Engineer: The target is the DUF1878 domain-containing protein from Pontibacillus halophilus, and the binder is a 93-residue minibinder.
Target sequence: MVADGEQKGKEVEQLDFYIRLLVSMEQFEQYPFTRMIIQNGLNEEEYQELLRLLERLNAELVNLKHDGMMDFTKLLIHFAGMLNVKLHPDEVMDALISQQMYVDLMKTFKHIKAQKLF
Starting binder: MSRLSRLLSEEEEERERRERLEEFLERGEEILREAARAARSGDREAFRRAKEKEEEAFREIEASDDFDPRFVKQLRDFMLDLFDEAERKLERR

In silico complex, binder last:
Amino acid sequence: MVADGEQKGKEVEQLDFYIRLLVSMEQFEQYPFTRMIIQNGLNEEEYQELLRLLERLNAELVNLKHDGMMDFTKLLIHFAGMLNVKLHPDEVMDALISQQMYVDLMKTFKHIKAQKLF
Amino acid sequence: MSRLSRLLSEEEEERERRERLEEFLERGEEILREAARAARSGDREAFRRAKEKEEEAFREIEASDDFDPRFVKQLRDFMLDLFDEAERKLERR
């Protein structure tokens, strides 16, 4: 029992070291969103909730564009309002674009912030 | 209270909290549109009033204790940054 707890503690420390080593690799610079998830400590449920949010917003963007809408401010506000508190909206936008995930959606958000006054 | 009754009550509370959040976000969107219109027209007083409305809305939601204070702070910072972007464009006119 005590030996099992000590063994698990050493295994957790070893895994933490391996993760830090992997995240520090130059090739991991291609995965800034994945690094963000790891470094901010999101668990699997939080990660899946984020992906579901992104998928929902992306699907809605496609539908709004199909309907001829040109104002997507609602999507940006809901992105910011529904995003896990561990993450910052601006950092997520940059990370997703760099990792080639939801690029149209994130570029639309950045366009709203930079050029359009809502 | 039975186990089933407790589960149904918890689901209702979560639904109500989500509805309040959605209403707050919709109100925030309307206030931002008001600010954007003011900025485009160069109406500094209307812009100031819209920004004050948003700040008051955040004070109200903070006072309600419905949401995690860290979440509220992060959302406020994000929303007010959007107002700051609009204000910069107003000042360039």
The structures and the changes in binding discussed here are a computational model's predictions, not laboratory observations.
Round one pairs L25V with R33N, both on the binder's helix 1. Is the variant likely to gain or lose affinity for the target?

Analyst: Likely neither; predicted affinity holds, and the starting design stays the running best. L25 sits against the target's I77, H78 and G81. V25 is still greasy and keeps I77 and H78, trading G81 for K74. R33 forms a salt bridge with the target's D71 and lies against F118, while N33 only grazes D71. Since the shorter, uncharged side chain costs little here, that salt bridge may not be essential.

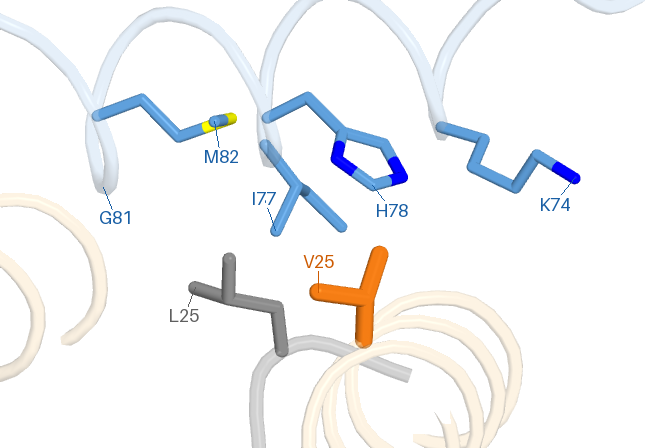
Close-up of L25V, old side chain gray and new one orange, with target residues K74, I77, H78, G81 and M82 in blue. Only one of the repeated predictions is pictured each time, with dashes for its possible hydrogen bonds; the description keeps to bonds found in a majority of the models.

Engineer: From the same running best, A36M and R40L, further along helix 1. Does this variant outperform it?

Analyst: No, the two are predicted to perform alike, so neither mutation is kept. A36 rests on the target's F118, and R40 just reaches that same residue. The model doesn't place M36 or L40 with any certainty, so the contacts can't say whether the extra greasy surface finds a partner.

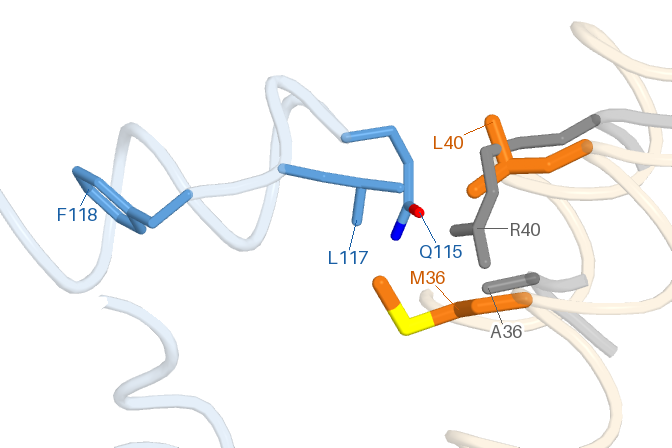
Close-up of A36M and R40L, with target residues Q115, L117 and F118.

Engineer: Now helix 3, with F78Y and L82H together. How does that alter the interaction between binder and target?

Analyst: The interaction is predicted to be diminished, and the running best stands. F78 is buried among the target's L76, A80, P89, M93 and K113, and L82 touches L76, K113 and F118. Both mutations add polarity to a mostly greasy area, which is a plausible cause. The new side chains have no reliable modelled position, and the round can't separate their effects.

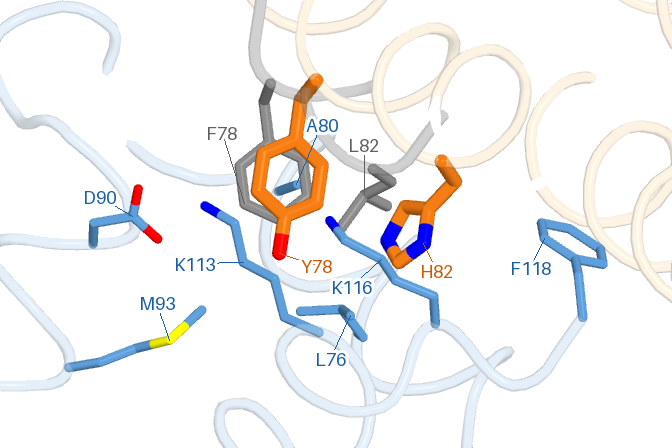
Close-up of F78Y and L82H, with target residues L76, A80, D90, M93, K113, K116 and F118.

Engineer: Next, L21F on helix 1 with Q74Y on helix 3. Does the pair render the binder less effective?

Analyst: Yes, less effective by prediction, so both are dropped. L21 contacts the target's M82. Q74 hydrogen-bonds through its side chain to the backbone of L87 and also touches H88 and P89. Tyrosine replaces glutamine's amide with a ring, so that hydrogen bond may be lost. That is only an inference, because neither new side chain is placed reliably and L21F could share the blame.

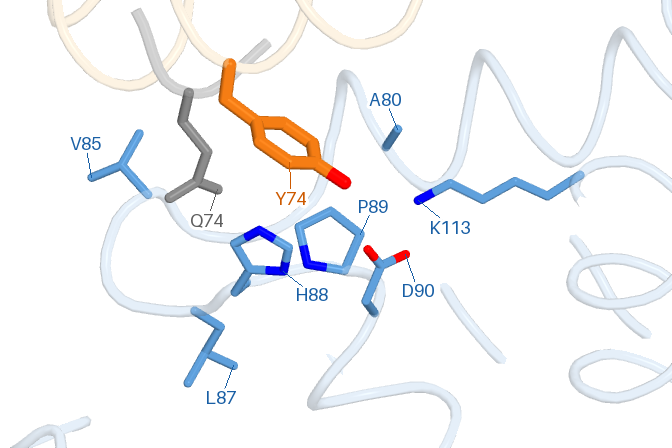
Close-up of Q74Y, with target residues A80, V85, L87, H88, P89 and D90, and K113 nearby.

Engineer: Still on helix 3, R70A and K89E. What consequence do they have for binding?

Analyst: None of note; predicted binding is about unchanged, and the running best stays as it was. R70 only brushes the target's V85, and A70 does the same. K89 hydrogen-bonds to the backbone of Q115 and lies against that residue, whereas E89 merely grazes K116. Reversing the charge is tolerated, perhaps because the new acid faces a lysine. The binder's A86 also picks up contact with F118.

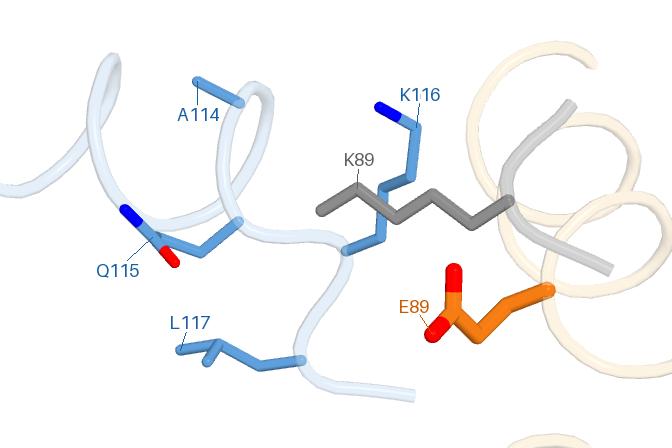
Close-up of K89E, with target residues A114, Q115, K116 and L117.

Engineer: Back to the start of helix 1 for R18E and L21M. Is affinity likely to rise or fall?

Analyst: Likely neither; affinity is expected to hold, and the running best is retained. R18 sits near the target's R56, an unfavorable pairing of like charges. E18 removes that clash but makes no steady contact of its own, so there may be little to gain. L21 touches M82, while M21 only skims G81. A86 again gains contact with F118.

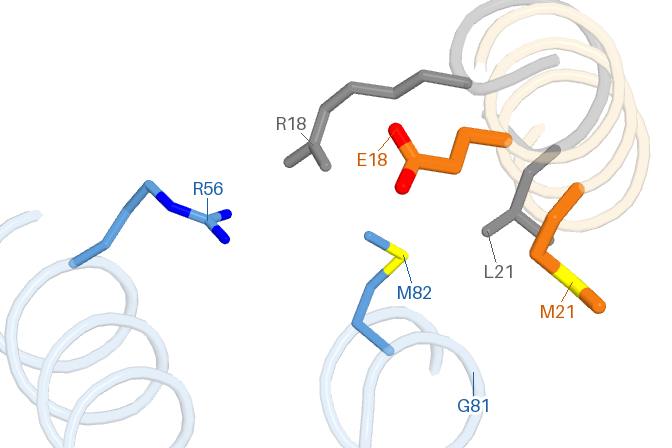
Close-up of R18E and L21M, with target residues R56, G81 and M82.

Engineer: E29K on helix 1, together with L75D on helix 3. Does this variant outperform the running best?

Analyst: No, it is predicted to underperform, and neither mutation is carried forward. E29 lies against the target's K74 and I77, and L75 against A80. K29 would bring a positive charge toward K74, and D75 would set a negative charge beside a nonpolar residue. Either could hurt, but the model is unsure where both new side chains go.

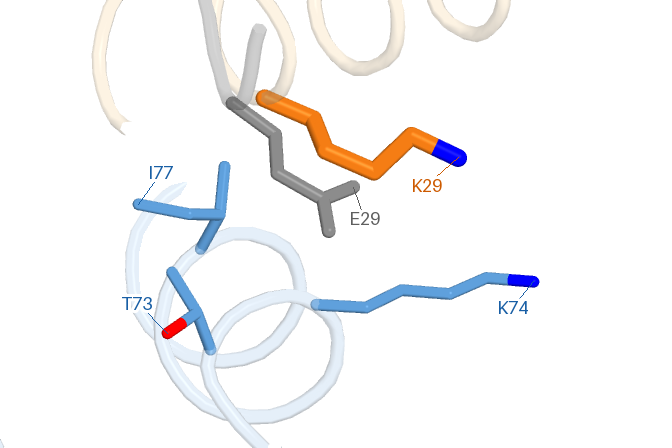
Close-up of E29K, with the variant laid onto the earlier design's pose and target residues T73, K74 and I77 shown.

Engineer: L32A on helix 1 with F78M on helix 3. How do these alter the interaction?

Analyst: It is diminished, according to the model, so the running best is unchanged. L32 contacts the target's F118, and alanine offers much less surface there. F78 fills the pocket around L76, A80, P89, M93 and K113; methionine is greasy too, but lacks the ring. Lost size and aromaticity are the likely reasons, though the round doesn't divide the cost between them.

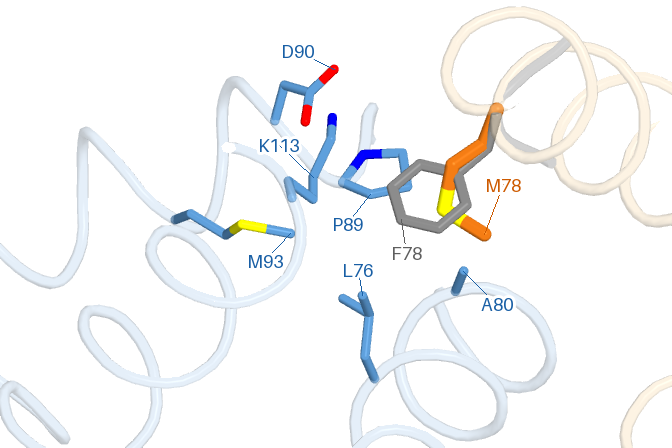
Close-up of F78M, with the variant laid onto the earlier design's pose and target residues L76, A80, P89, D90, M93 and K113 shown.

Engineer: E22L on helix 1, K89R on helix 3. Is the binder less effective with them?

Analyst: No, about equally effective by prediction, and neither is adopted. E22 touches the target's M82, and K89 hydrogen-bonds to the backbone of Q115. Arginine keeps the positive charge at position 89, while leucine removes a negative one at 22. Neither replacement has a dependable modelled position, so the contacts don't explain the result further.

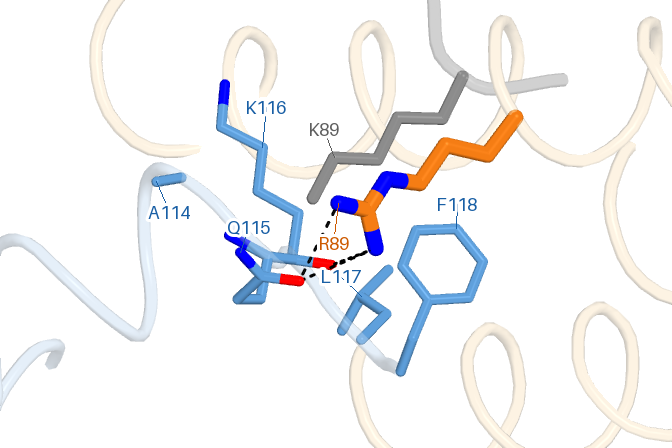
Close-up of K89R, with target residues A114, Q115, K116, L117 and F118.

Engineer: F78 and L82 again, this time as F78E and L82Q. What is the consequence for binding?

Analyst: Binding is predicted to become weaker, and the running best stays. The target surface is the same largely greasy one of L76, A80, P89 and F118, with K113 at hand. A charged side chain at 78 and a polar one at 82 probably suit it poorly, even with that lysine close by. Their modelled positions are uncertain, and their effects can't be told apart.

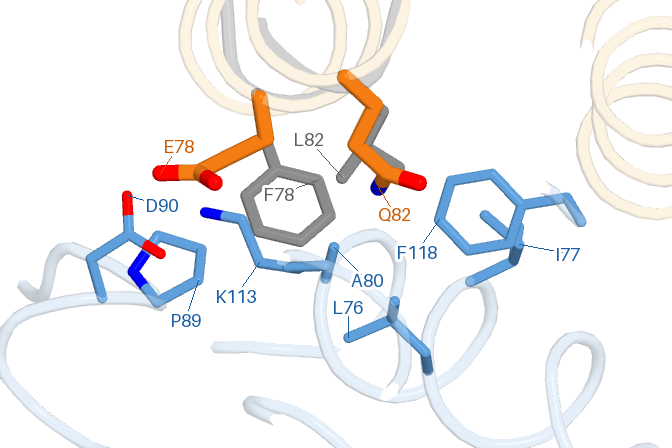
Close-up of F78E and L82Q, with the variant laid onto the earlier design's pose and target residues L76, I77, A80, P89, D90, K113 and F118 shown.

Engineer: R33A on helix 1 with F78M on helix 3. Gain or loss of affinity?

Analyst: A likely loss, so both mutations are set aside. Alanine can't form R33's salt bridge with the target's D71 and has little to offer F118. Methionine again takes the aromatic ring out of the pocket by L76, A80 and P89. Either change may contribute; the model places neither new side chain firmly.

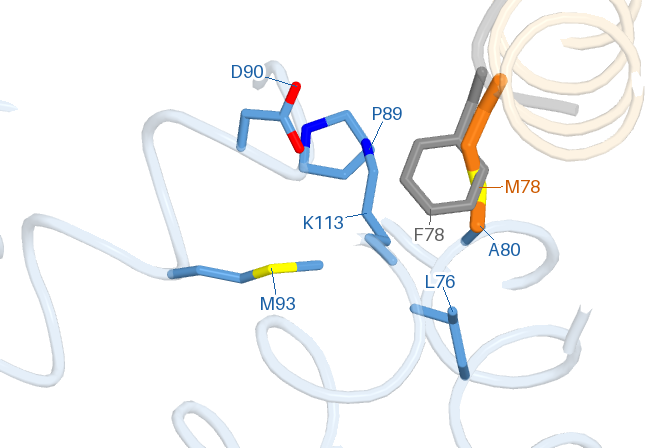
Close-up of F78M, with target residues L76, A80, P89, D90, M93 and K113.

Engineer: E29Y on helix 1 and E85K on helix 3. Does this one outperform the running best?

Analyst: Yes, by a wide predicted margin, and it becomes the running best with both mutations carried forward. Y29 keeps E29's contacts with the target's K74 and I77, adds T73, and hydrogen-bonds to D71. K85 lies along K113, which E85 hardly reached. R33 loses its salt bridge with D71, and K89 its hydrogen bond to Q115. Tyrosine's large ring and polar hydroxyl probably help, but E85K came along, so the credit can't be assigned.

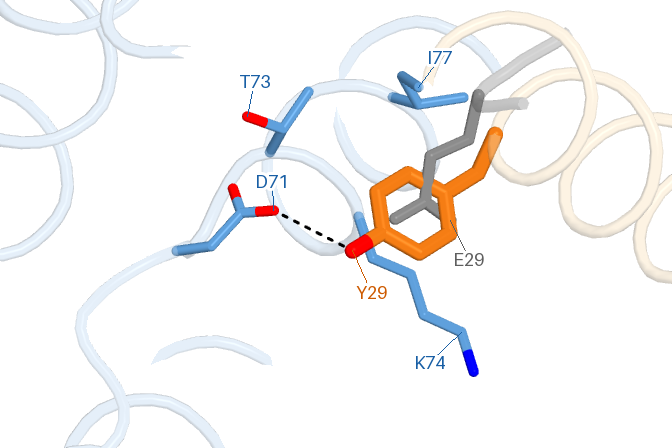
Close-up of E29Y, with target residues D71, T73, K74 and I77.

Engineer: On that new background, E22L returns, now with D66Y in a loop. How is the interaction altered?

Analyst: It is predicted to be diminished, and the running best is kept. L22 only lightly touches the target's H78 and M82, where E22 sits more firmly on M82. Position 66 makes no steady target contact before or after. Q74 also loses H88. These small shifts don't clearly explain the drop, particularly as E22L made little difference alongside K89R.

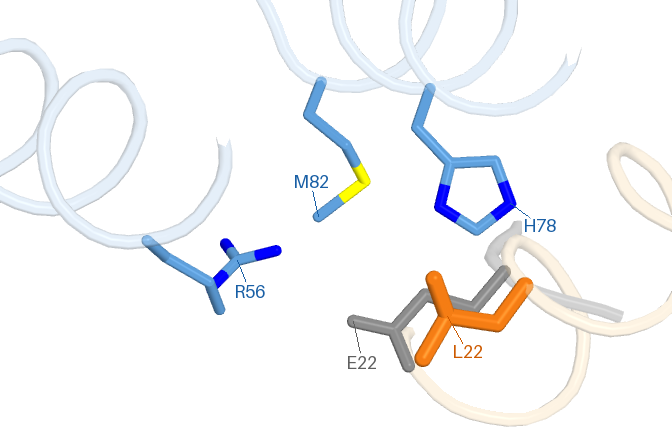
Close-up of E22L, with target residues R56, H78 and M82.

Engineer: Q74R and K89E, both on helix 3. Do they make the binder less effective?

Analyst: No, more effective by prediction, and both join the running best. Q74's side chain reaches the backbone of the target's L87; R74's hydrogen-bonds to the backbone of A80, L83, N84 and L87, and it rests on L83. Arginine's longer, multiply bonding side chain is a likely reason. K89 gives up a hydrogen bond to the backbone of F118, but E89 stays against K116, an opposite charge. The two arrived together, so the gain belongs to the pair.

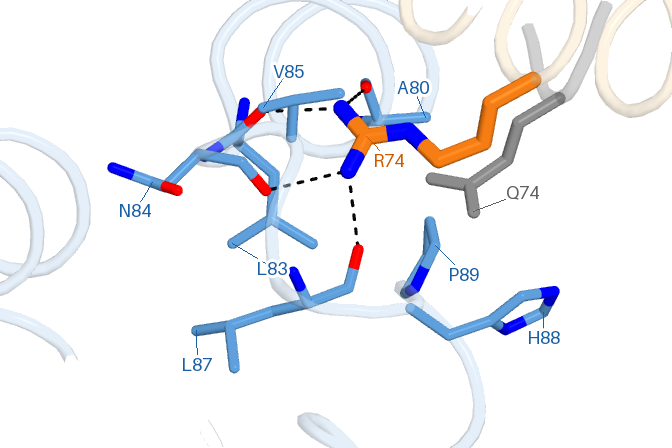
Close-up of Q74R, with target residues A80, L83, N84, V85, L87, H88 and P89.

Engineer: E26D on helix 1 and D65G in a loop. What do they do to binding?

Analyst: Binding is predicted to become stronger, and both mutations are carried forward. E26 has a salt bridge with the target's K74 and touches H78; the shorter D26 gives up K74 and hydrogen-bonds to H78. Position 65 has no steady target contact either way, while L21 and L25 lose M82. On balance, the contacts don't account for the gain, nor show which mutation matters.

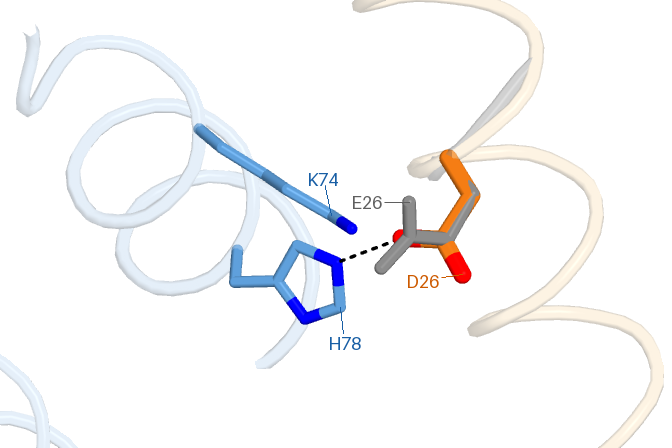
Close-up of E26D, with target residues K74 and H78.

Engineer: F78M once more, with E89L, both on helix 3. Is affinity likely to rise or fall?

Analyst: Likely to fall, and by a large predicted margin, so the running best stands. M78 holds on to the target's L76 and A80 and gains I77, but loses P89. Elsewhere, Y29 and R33 lose F118, and L32 loses L117. Losing the aromatic ring may unsettle the packing, although E89L also removes a charge near K116.

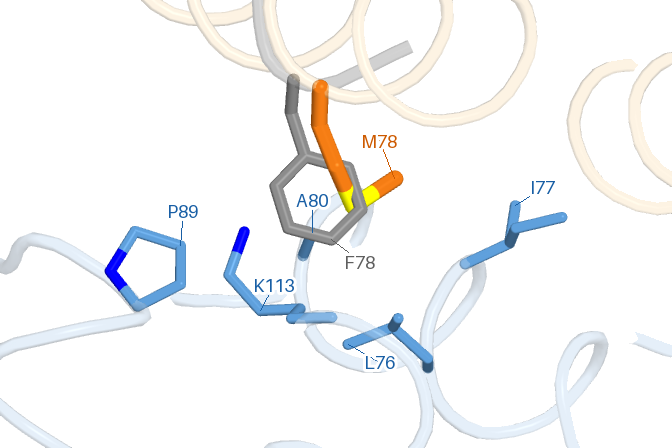
Close-up of F78M, with target residues L76, I77, A80, P89 and K113.

Engineer: Which design finishes as the overall best?

Analyst: The one carrying E26D, E29Y, D65G, Q74R, E85K and K89E, predicted to bind far better than the start.
Final binder: MSRLSRLLSEEEEERERRERLEEFLDRGYEILREAARAARSGDREAFRRAKEKEEEAFREIEASGDFDPRFVKRLRDFMLDLFDKAERELERR

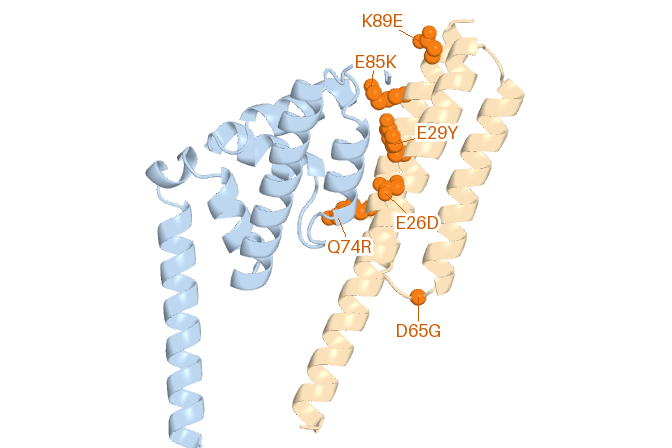
The whole final complex, target pale blue and binder pale orange, with side chains that differ from the start as orange spheres.

Engineer: So what does this target want from a binder?

Analyst: The predictions favor a greasy core with polar contacts around it. On helix 3, they favor phenylalanine at 78, against the target's L76, A80 and P89: tyrosine, methionine and glutamate all fared worse there, though always beside a second mutation. Leucines at 32, 75 and 82 look worth keeping, with the same caveat; avoid shrinking the first or making the others polar.

At 29, a large aromatic that can also hydrogen-bond suits the patch of D71, T73, K74 and I77, whereas lysine there came with a loss. At 74, a long side chain able to hydrogen-bond to exposed target backbone is favored, and arginine looks better than glutamine or tyrosine. Both gains came in pairs.

Position 89 is forgiving: arginine and glutamate were tolerated, but leucine appeared only in a failing pair. The salt bridge from R33 to D71 seems dispensable, since the best design lacks it, though R33 still touches F118. E22L offers no predicted benefit. The gain with E26D and D65G remains unexplained, so it is a result to keep rather than a rule to extend.